Student: The target is peptide chain release factor 1 from Gammaproteobacteria: MKPSIVAKLEALHERHEEVQALLGDAQTIADQERFRALSREYAQLSDVSRCFTDWQQVQEDIETAQMMLDDPEMREMAQDELREAKEKKRATGTAITGSVATKRS

The starting nanobody, numbered sequentially, is: EVQLVESGGGVVQPGRSLRLSCAASGFTSPFSVTHWVRQAPGKGLEWIGLILDHGIINYNPSLKSLVTISRDDSTNTLYLQMNSLRAEDTAIYYCARVVNDGGGGFSEYWGKGTLVTVSS

The two are predicted to dock like this:
Amino acid sequence: MKPSIVAKLEALHERHEEVQALLGDAQTIADQERFRALSREYAQLSDVSRCFTDWQQVQEDIETAQMMLDDPEMREMAQDELREAKEKKRATGTAITGSVATKRS
Amino acid sequence: EVQLVESGGGVVQPGRSLRLSCAASGFTSPFSVTHWVRQAPGKGLEWIGLILDHGIINYNPSLKSLVTISRDDSTNTLYLQMNSLRAEDTAIYYCARVVNDGGGGFSEYWGKGTLVTVSS
Repeated sequence: MKPSIVAKLEALHERHEEVQALLGDAQTIADQERFRALSREYAQLSDVSRCFTDWQQVQEDIETAQMMLDDPEMREMAQDELREAKEKKRATGTAITGSVATKRS
Repeated sequence: EVQLVESGGGVVQPGRSLRLSCAASGFTSPFSVTHWVRQAPGKGLEWIGLILDHGIINYNPSLKSLVTISRDDSTNTLYLQMNSLRAEDTAIYYCARVVNDGGGGFSEYWGKGTLVTVSS
């Protein structure tokens, strides 16, 4: 996945976490207009944020499987895990690309 | 098919407690913010509190000592416990939910409300 797309997804994920924290702040509920807007933003960002987190997990799984290839006793299992992780990477990357292409104002 | 249904309202005496329920059905997205809101006669909407999909709860500071929000995931039901009720708590009580719509946007749903009347 292109570095510029990864950077954008990371920013959206960070914003989602920020919105979650603001919704947990008592001052936010006192301002009804702001609270309602943050609730909408939380819902909007949740799909992309989850997809990005899933993609990051797949990257970690690939790294783990690659380290297992260095262990002769684990080699066959590591090759199977690496194949599965690469399939998930392709599927997750496709899902993220679809989500990012649909911008919200 | 997507529904939020409030229940538990009615006429109660001042000083009593009351527990309201919000039953949710037909929601497919796990990403949500759910609110309790009330509207007293002749007044605007007043937000009581909220619960996020993963369980963080926050309250209107002016009501925090009087209300408790809880959730039963096995029944998809949200609760509002109200204590030491006064006449000014007379209102229609709504639950409302904002969910991800699957396309990077959101959808907002409201129940029909349940009337609470605090009267001697």

All structures and binding outcomes here are predictions from modeled complexes, not measurements.

Does mutating the nanobody's Leu50 to Tyr and Asp101 to Tyr raise, lower or preserve binding?

Tutor: It lowers predicted binding. Leu50 in CDR2 rests against the target's Phe35, while Asp101 in CDR3 has no steady partner. Tyrosine may crowd Phe35, but the variant cannot be placed reliably.

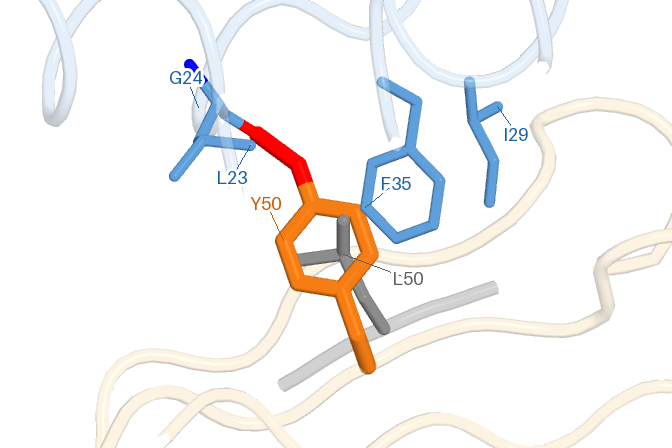
Leu50 to Tyr near target Phe35, with the old side chain gray, the new one orange and target residues blue. Here and below, any dashes link polar atoms that lie close in one sampled model; the text counts only contacts that most of the models share.

Student: Do Phe31 to Arg, Phe106 to His and Glu108 to Asp compromise binding?

Tutor: Yes, predicted binding suffers. Originally, Phe106 lies against target Arg40 and Gln44, and Glu108 forms salt bridges with target Arg36 and Arg40. The new contacts are uncertain, but the shorter aspartate may reach those arginines less easily.

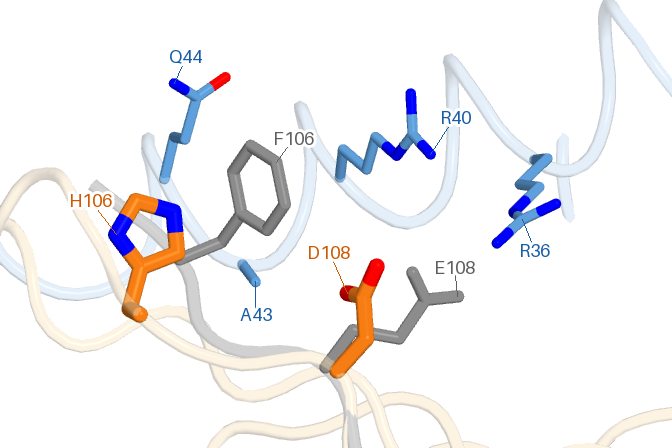
Phe106 to His and Glu108 to Asp, overlaid on the earlier pose near target Arg36 and Arg40.

Student: Is Leu50 to Asn with Val98 to Ile a gain-of-binding variant?

Tutor: No, it is expected to lose binding, and its placement is unclear. Polar asparagine probably suits target Phe35 less than leucine does. Val98's contacts with target Ser39, Arg40 and Ala43 could also change.

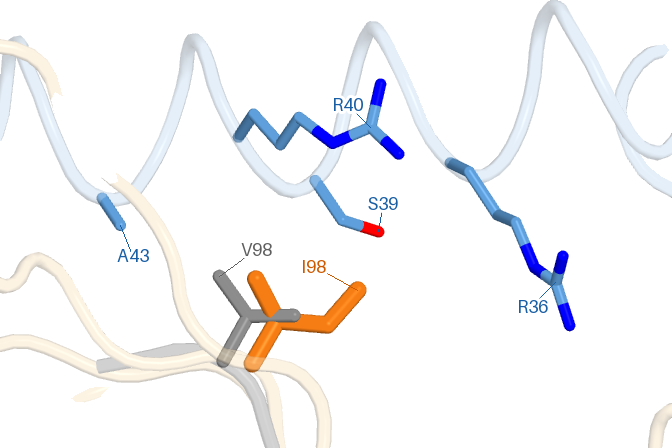
Val98 to Ile near target Ser39, Arg40 and Ala43.

Student: What do Asn58 to Lys and Glu108 to Tyr do to binding?

Tutor: They lower it in the model, leaving no dependable arrangement. Asn58 hydrogen-bonds to the target backbone at Leu23 and Asp25, which the longer lysine may not reproduce. Tyrosine also lacks Glu108's charge.

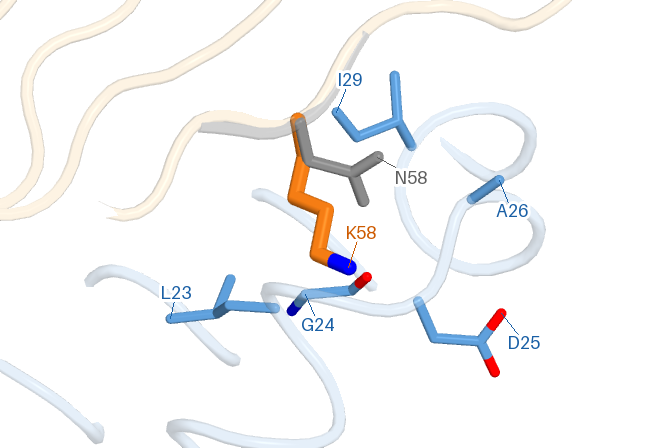
Asn58 to Lys, overlaid on the earlier pose near target Leu23 and Asp25.

Student: Do His35 to Ile and Asn100 to Gln weaken binding?

Tutor: Yes, that is the prediction. His35 in CDR1 touches target Phe35, and Asn100 hydrogen-bonds to the target backbone at Ala43 and Gln44. Glutamine's extra length might misalign those bonds, though the new geometry is unresolved.

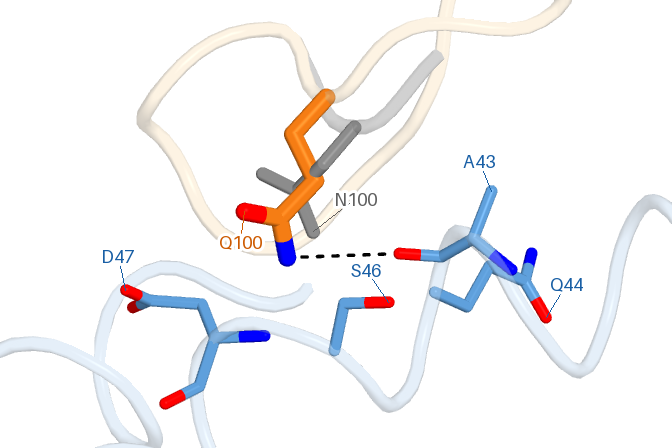
Asn100 to Gln near target Ala43, Gln44 and Asp47.

Student: Do Asp101 to Tyr, Gly105 to Ser and Glu108 to Asp bring a gain?

Tutor: No, a predicted loss, without a trustworthy structure. Gly105 only grazes target Gln44, so Glu108 is the one with substantial contacts to lose. Shortening it is again a plausible cause, though not an isolated one.

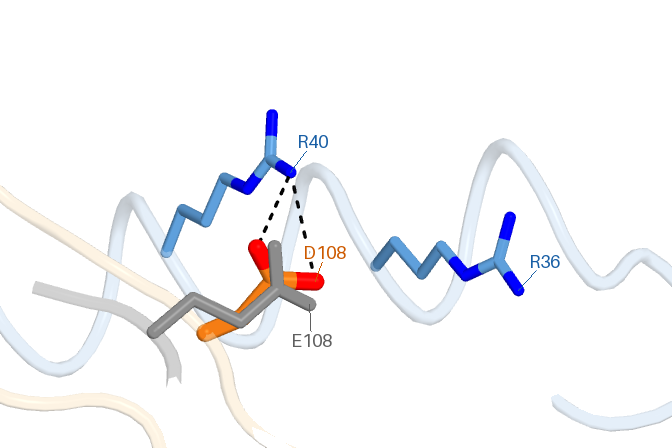
Glu108 to Asp near target Arg36 and Arg40.

Student: Do Val98 to Tyr and Phe106 to Thr raise, lower or preserve binding?

Tutor: They roughly preserve predicted binding. Tyr98 keeps target Ser39 and Arg40 but loses Ala43. Thr106 gives up target Gln44 and hydrogen-bonds to Arg40's backbone, while the nanobody's Gly104 backbone bonds to Gln44. These changes may cancel, and the start remains the best design so far.

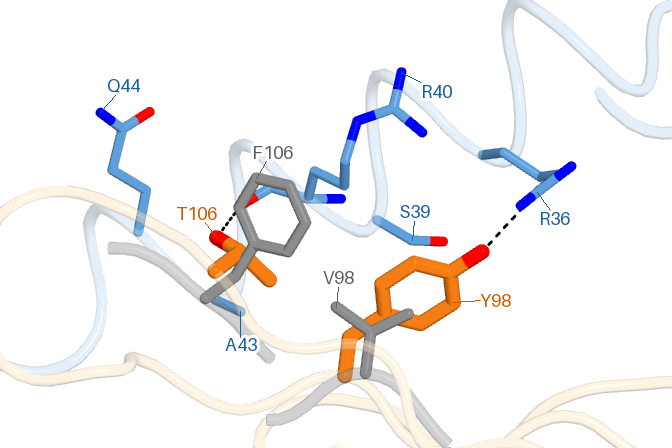
Val98 to Tyr and Phe106 to Thr near target Ser39, Arg40 and Gln44.

Student: Do His35 to Val and Phe106 to Ala compromise binding?

Tutor: No, this is a predicted improvement and becomes the best design so far. Val35 still touches target Phe35. Ala106 loses target Gln44 but stays against Arg40, adding a hydrogen bond through its own backbone. A small side chain may let CDR3 settle closer.

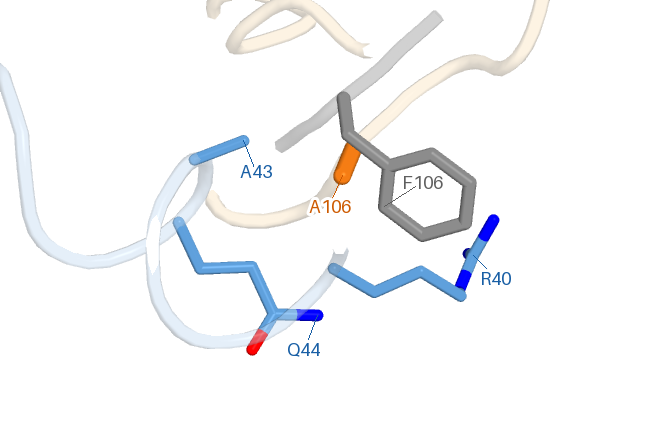
Phe106 to Ala near target Arg40 and Gln44.

Student: On that design, do Ser32 to Tyr, His54 to Phe and Ala106 to Tyr gain binding?

Tutor: No, computed binding falls sharply, and no clear pose emerges. Ser32 and His54 only brush the target, both near its Tyr42. Added bulk may be hard to accommodate, especially where Ala106 meets target Arg40.

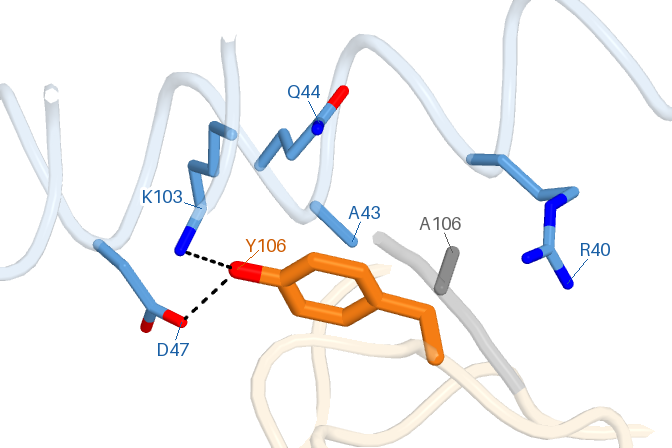
Ala106 to Tyr near target Arg40, Ala43 and Gln44.

Student: Which way do Ile56 to Glu and Asn100 to Glu move binding?

Tutor: Down, in the prediction. Glu100 gains a salt bridge to target Lys103, but loses asparagine's bonds to the backbone and sits near target Asp47, which probably repels it. Nanobody positions 56 and 52 also lose their packing against target Gln20.

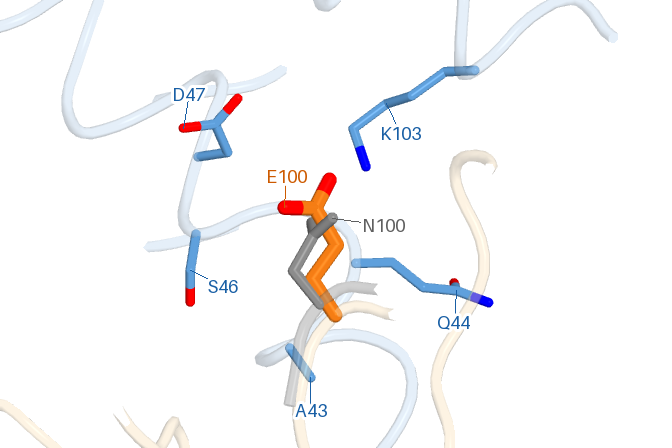
Asn100 to Glu near target Asp47 and Lys103.

Student: Do Asp53 to Leu and His54 to Phe impair binding?

Tutor: Yes, modeled binding weakens. Asp53 hydrogen-bonds to target Tyr42, which leucine's side chain cannot do. This part of CDR2 may need polar groups, although the variant's contacts are uncertain.

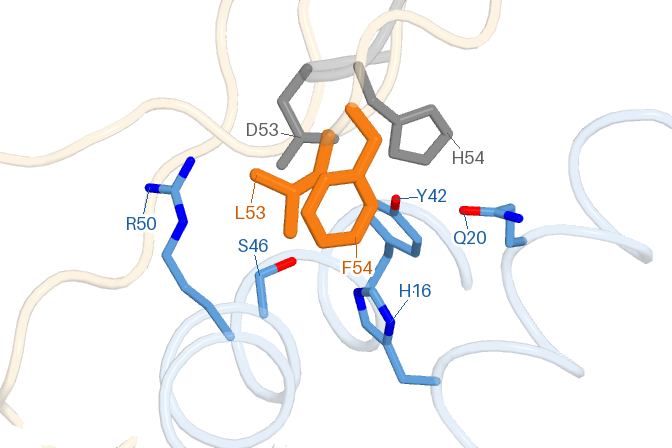
Asp53 to Leu and His54 to Phe near target Gln20 and Tyr42.

Student: Should Leu52 to His with His54 to Leu count as a gain?

Tutor: No, it is a large predicted loss, with no reliable placement. Leu52 nestles against target Gln20, Leu23 and Tyr42. The swap may spoil that packing while putting a greasy side chain beside the polar Gln20.

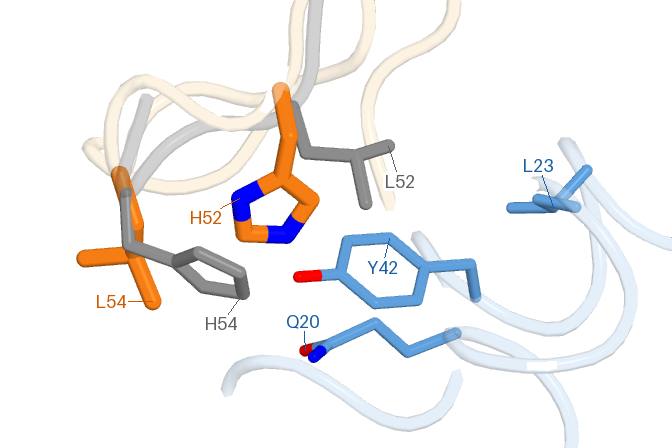
Leu52 to His and His54 to Leu, overlaid on the earlier pose near target Gln20, Leu23 and Tyr42.

Student: How do Gly105 to Gln and Ala106 to Tyr affect binding?

Tutor: They lower predicted binding greatly. Both enlarge small residues beside target Gln44 and Arg40. The new contacts are unknown, but both Tyr106 variants fare badly, which suggests crowding.

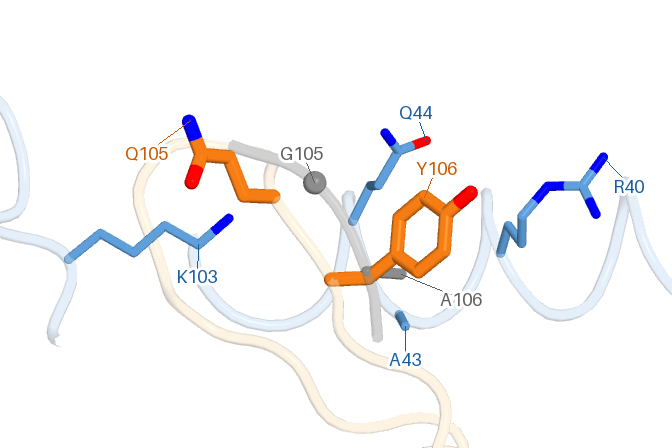
Gly105 to Gln and Ala106 to Tyr near target Arg40 and Gln44.

Student: Do Ser32 to Met, His54 to Ser and Gly103 to Tyr compromise binding?

Tutor: No, predicted binding improves, making this the best design so far. Met32 packs against target Tyr42, Ala43 and Ser46, where serine hardly reached. Ser54 turns a glancing contact with target Gln20 into a hydrogen bond. Either could help, whereas Tyr103 only skims target Thr102 and Lys103.

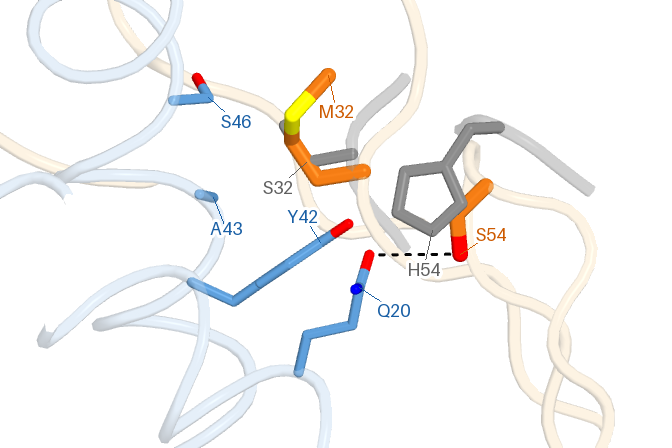
Ser32 to Met and His54 to Ser near target Gln20, Tyr42 and Ser46.

Student: Is Val35 to His with Ser54 to Asn a gain-of-binding variant?

Tutor: Yes, it gains predicted binding and is carried forward. His35 keeps target Phe35 and adds a hydrogen bond to Ser39, which valine's side chain cannot make. Asn54 retains the bond to target Gln20. Nearby in CDR1, Met32 loses its packing as Phe31 settles against target Ser46, Asp47 and Arg50.

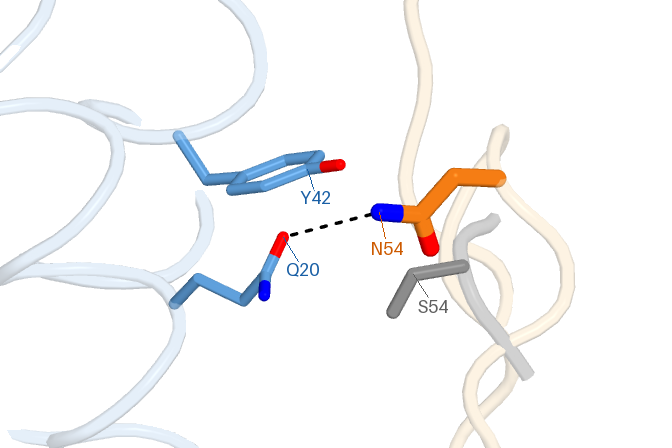
Ser54 to Asn near target Gln20 and Tyr42.

Student: Do Phe31 to Ile and Gly105 to Tyr raise, lower or preserve binding?

Tutor: They lower it steeply in the model. Ile31 holds none of the ring's contacts, Asp53 loses its bond to target Ser46, and Asn100 loses its bonds to the target backbone. Met32 packs again and Tyr105 reaches target Arg104, apparently without compensating.

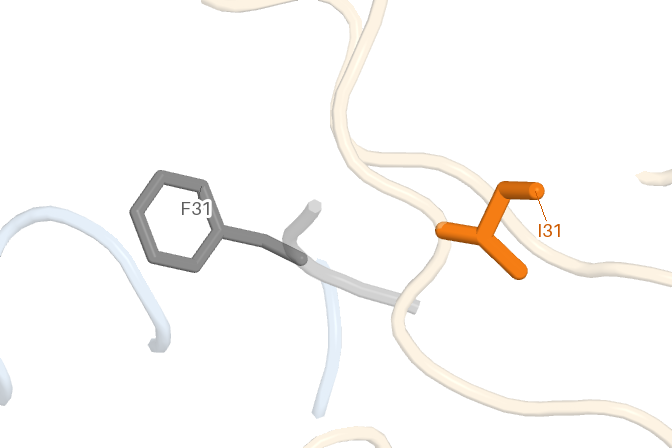
Phe31 to Ile, with the old binder overlaid on the new pose and no target residue close enough to draw.

Student: Do Phe31 to Pro, Ile56 to Arg and Tyr59 to Phe compromise binding?

Tutor: Yes, severely, according to the prediction. Arg56 still meets target Gln20, and Phe59 still grazes target Ile29. Pro31 has no steady partner, and although Met32 packs again, hydrogen bonds to target Leu23, Ser46 and Asp47 disappear. Losing the aromatic ring may again unsettle the interface.

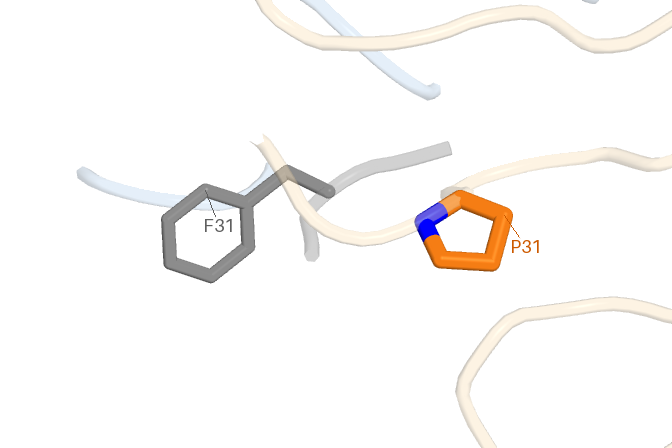
Phe31 to Pro, with the old binder overlaid on the new pose and no target residue within drawing range.

Student: Which design is best overall?

Tutor: The one carrying Met32, Asn54, Tyr103 and Ala106, with His35 restored. Its predicted binding is far better than the start's, and its interface is modeled with moderate confidence.

Its sequence is: EVQLVESGGGVVQPGRSLRLSCAASGFTSPFMVTHWVRQAPGKGLEWIGLILDNGIINYNPSLKSLVTISRDDSTNTLYLQMNSLRAEDTAIYYCARVVNDGYGGASEYWGKGTLVTVSS

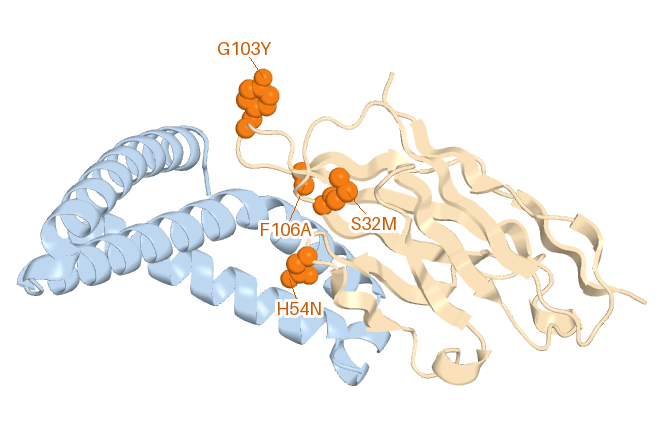
The final complex, with the target pale blue, the binder pale orange and side chains that differ from the start as orange spheres.

Student: What does this target want from a binder?

Tutor: The predictions favor Trp47, Leu50 and His35 around target Phe35, Leu52 against target Gln20 and Tyr42, and an aromatic Phe31 against target Ser46, Asp47 and Arg50. They also favor compact hydrogen-bonding residues at nanobody positions 53, 54, 58 and 100, a small residue at 106 beside target Arg40, and glutamate at 108 to reach target Arg36.

They disfavor greasy residues at 53 and 54, tyrosine at 106, a shorter or uncharged side chain at 108, and negative charge beside target Asp47. Since every variant combines mutations, each single-position preference remains an inference.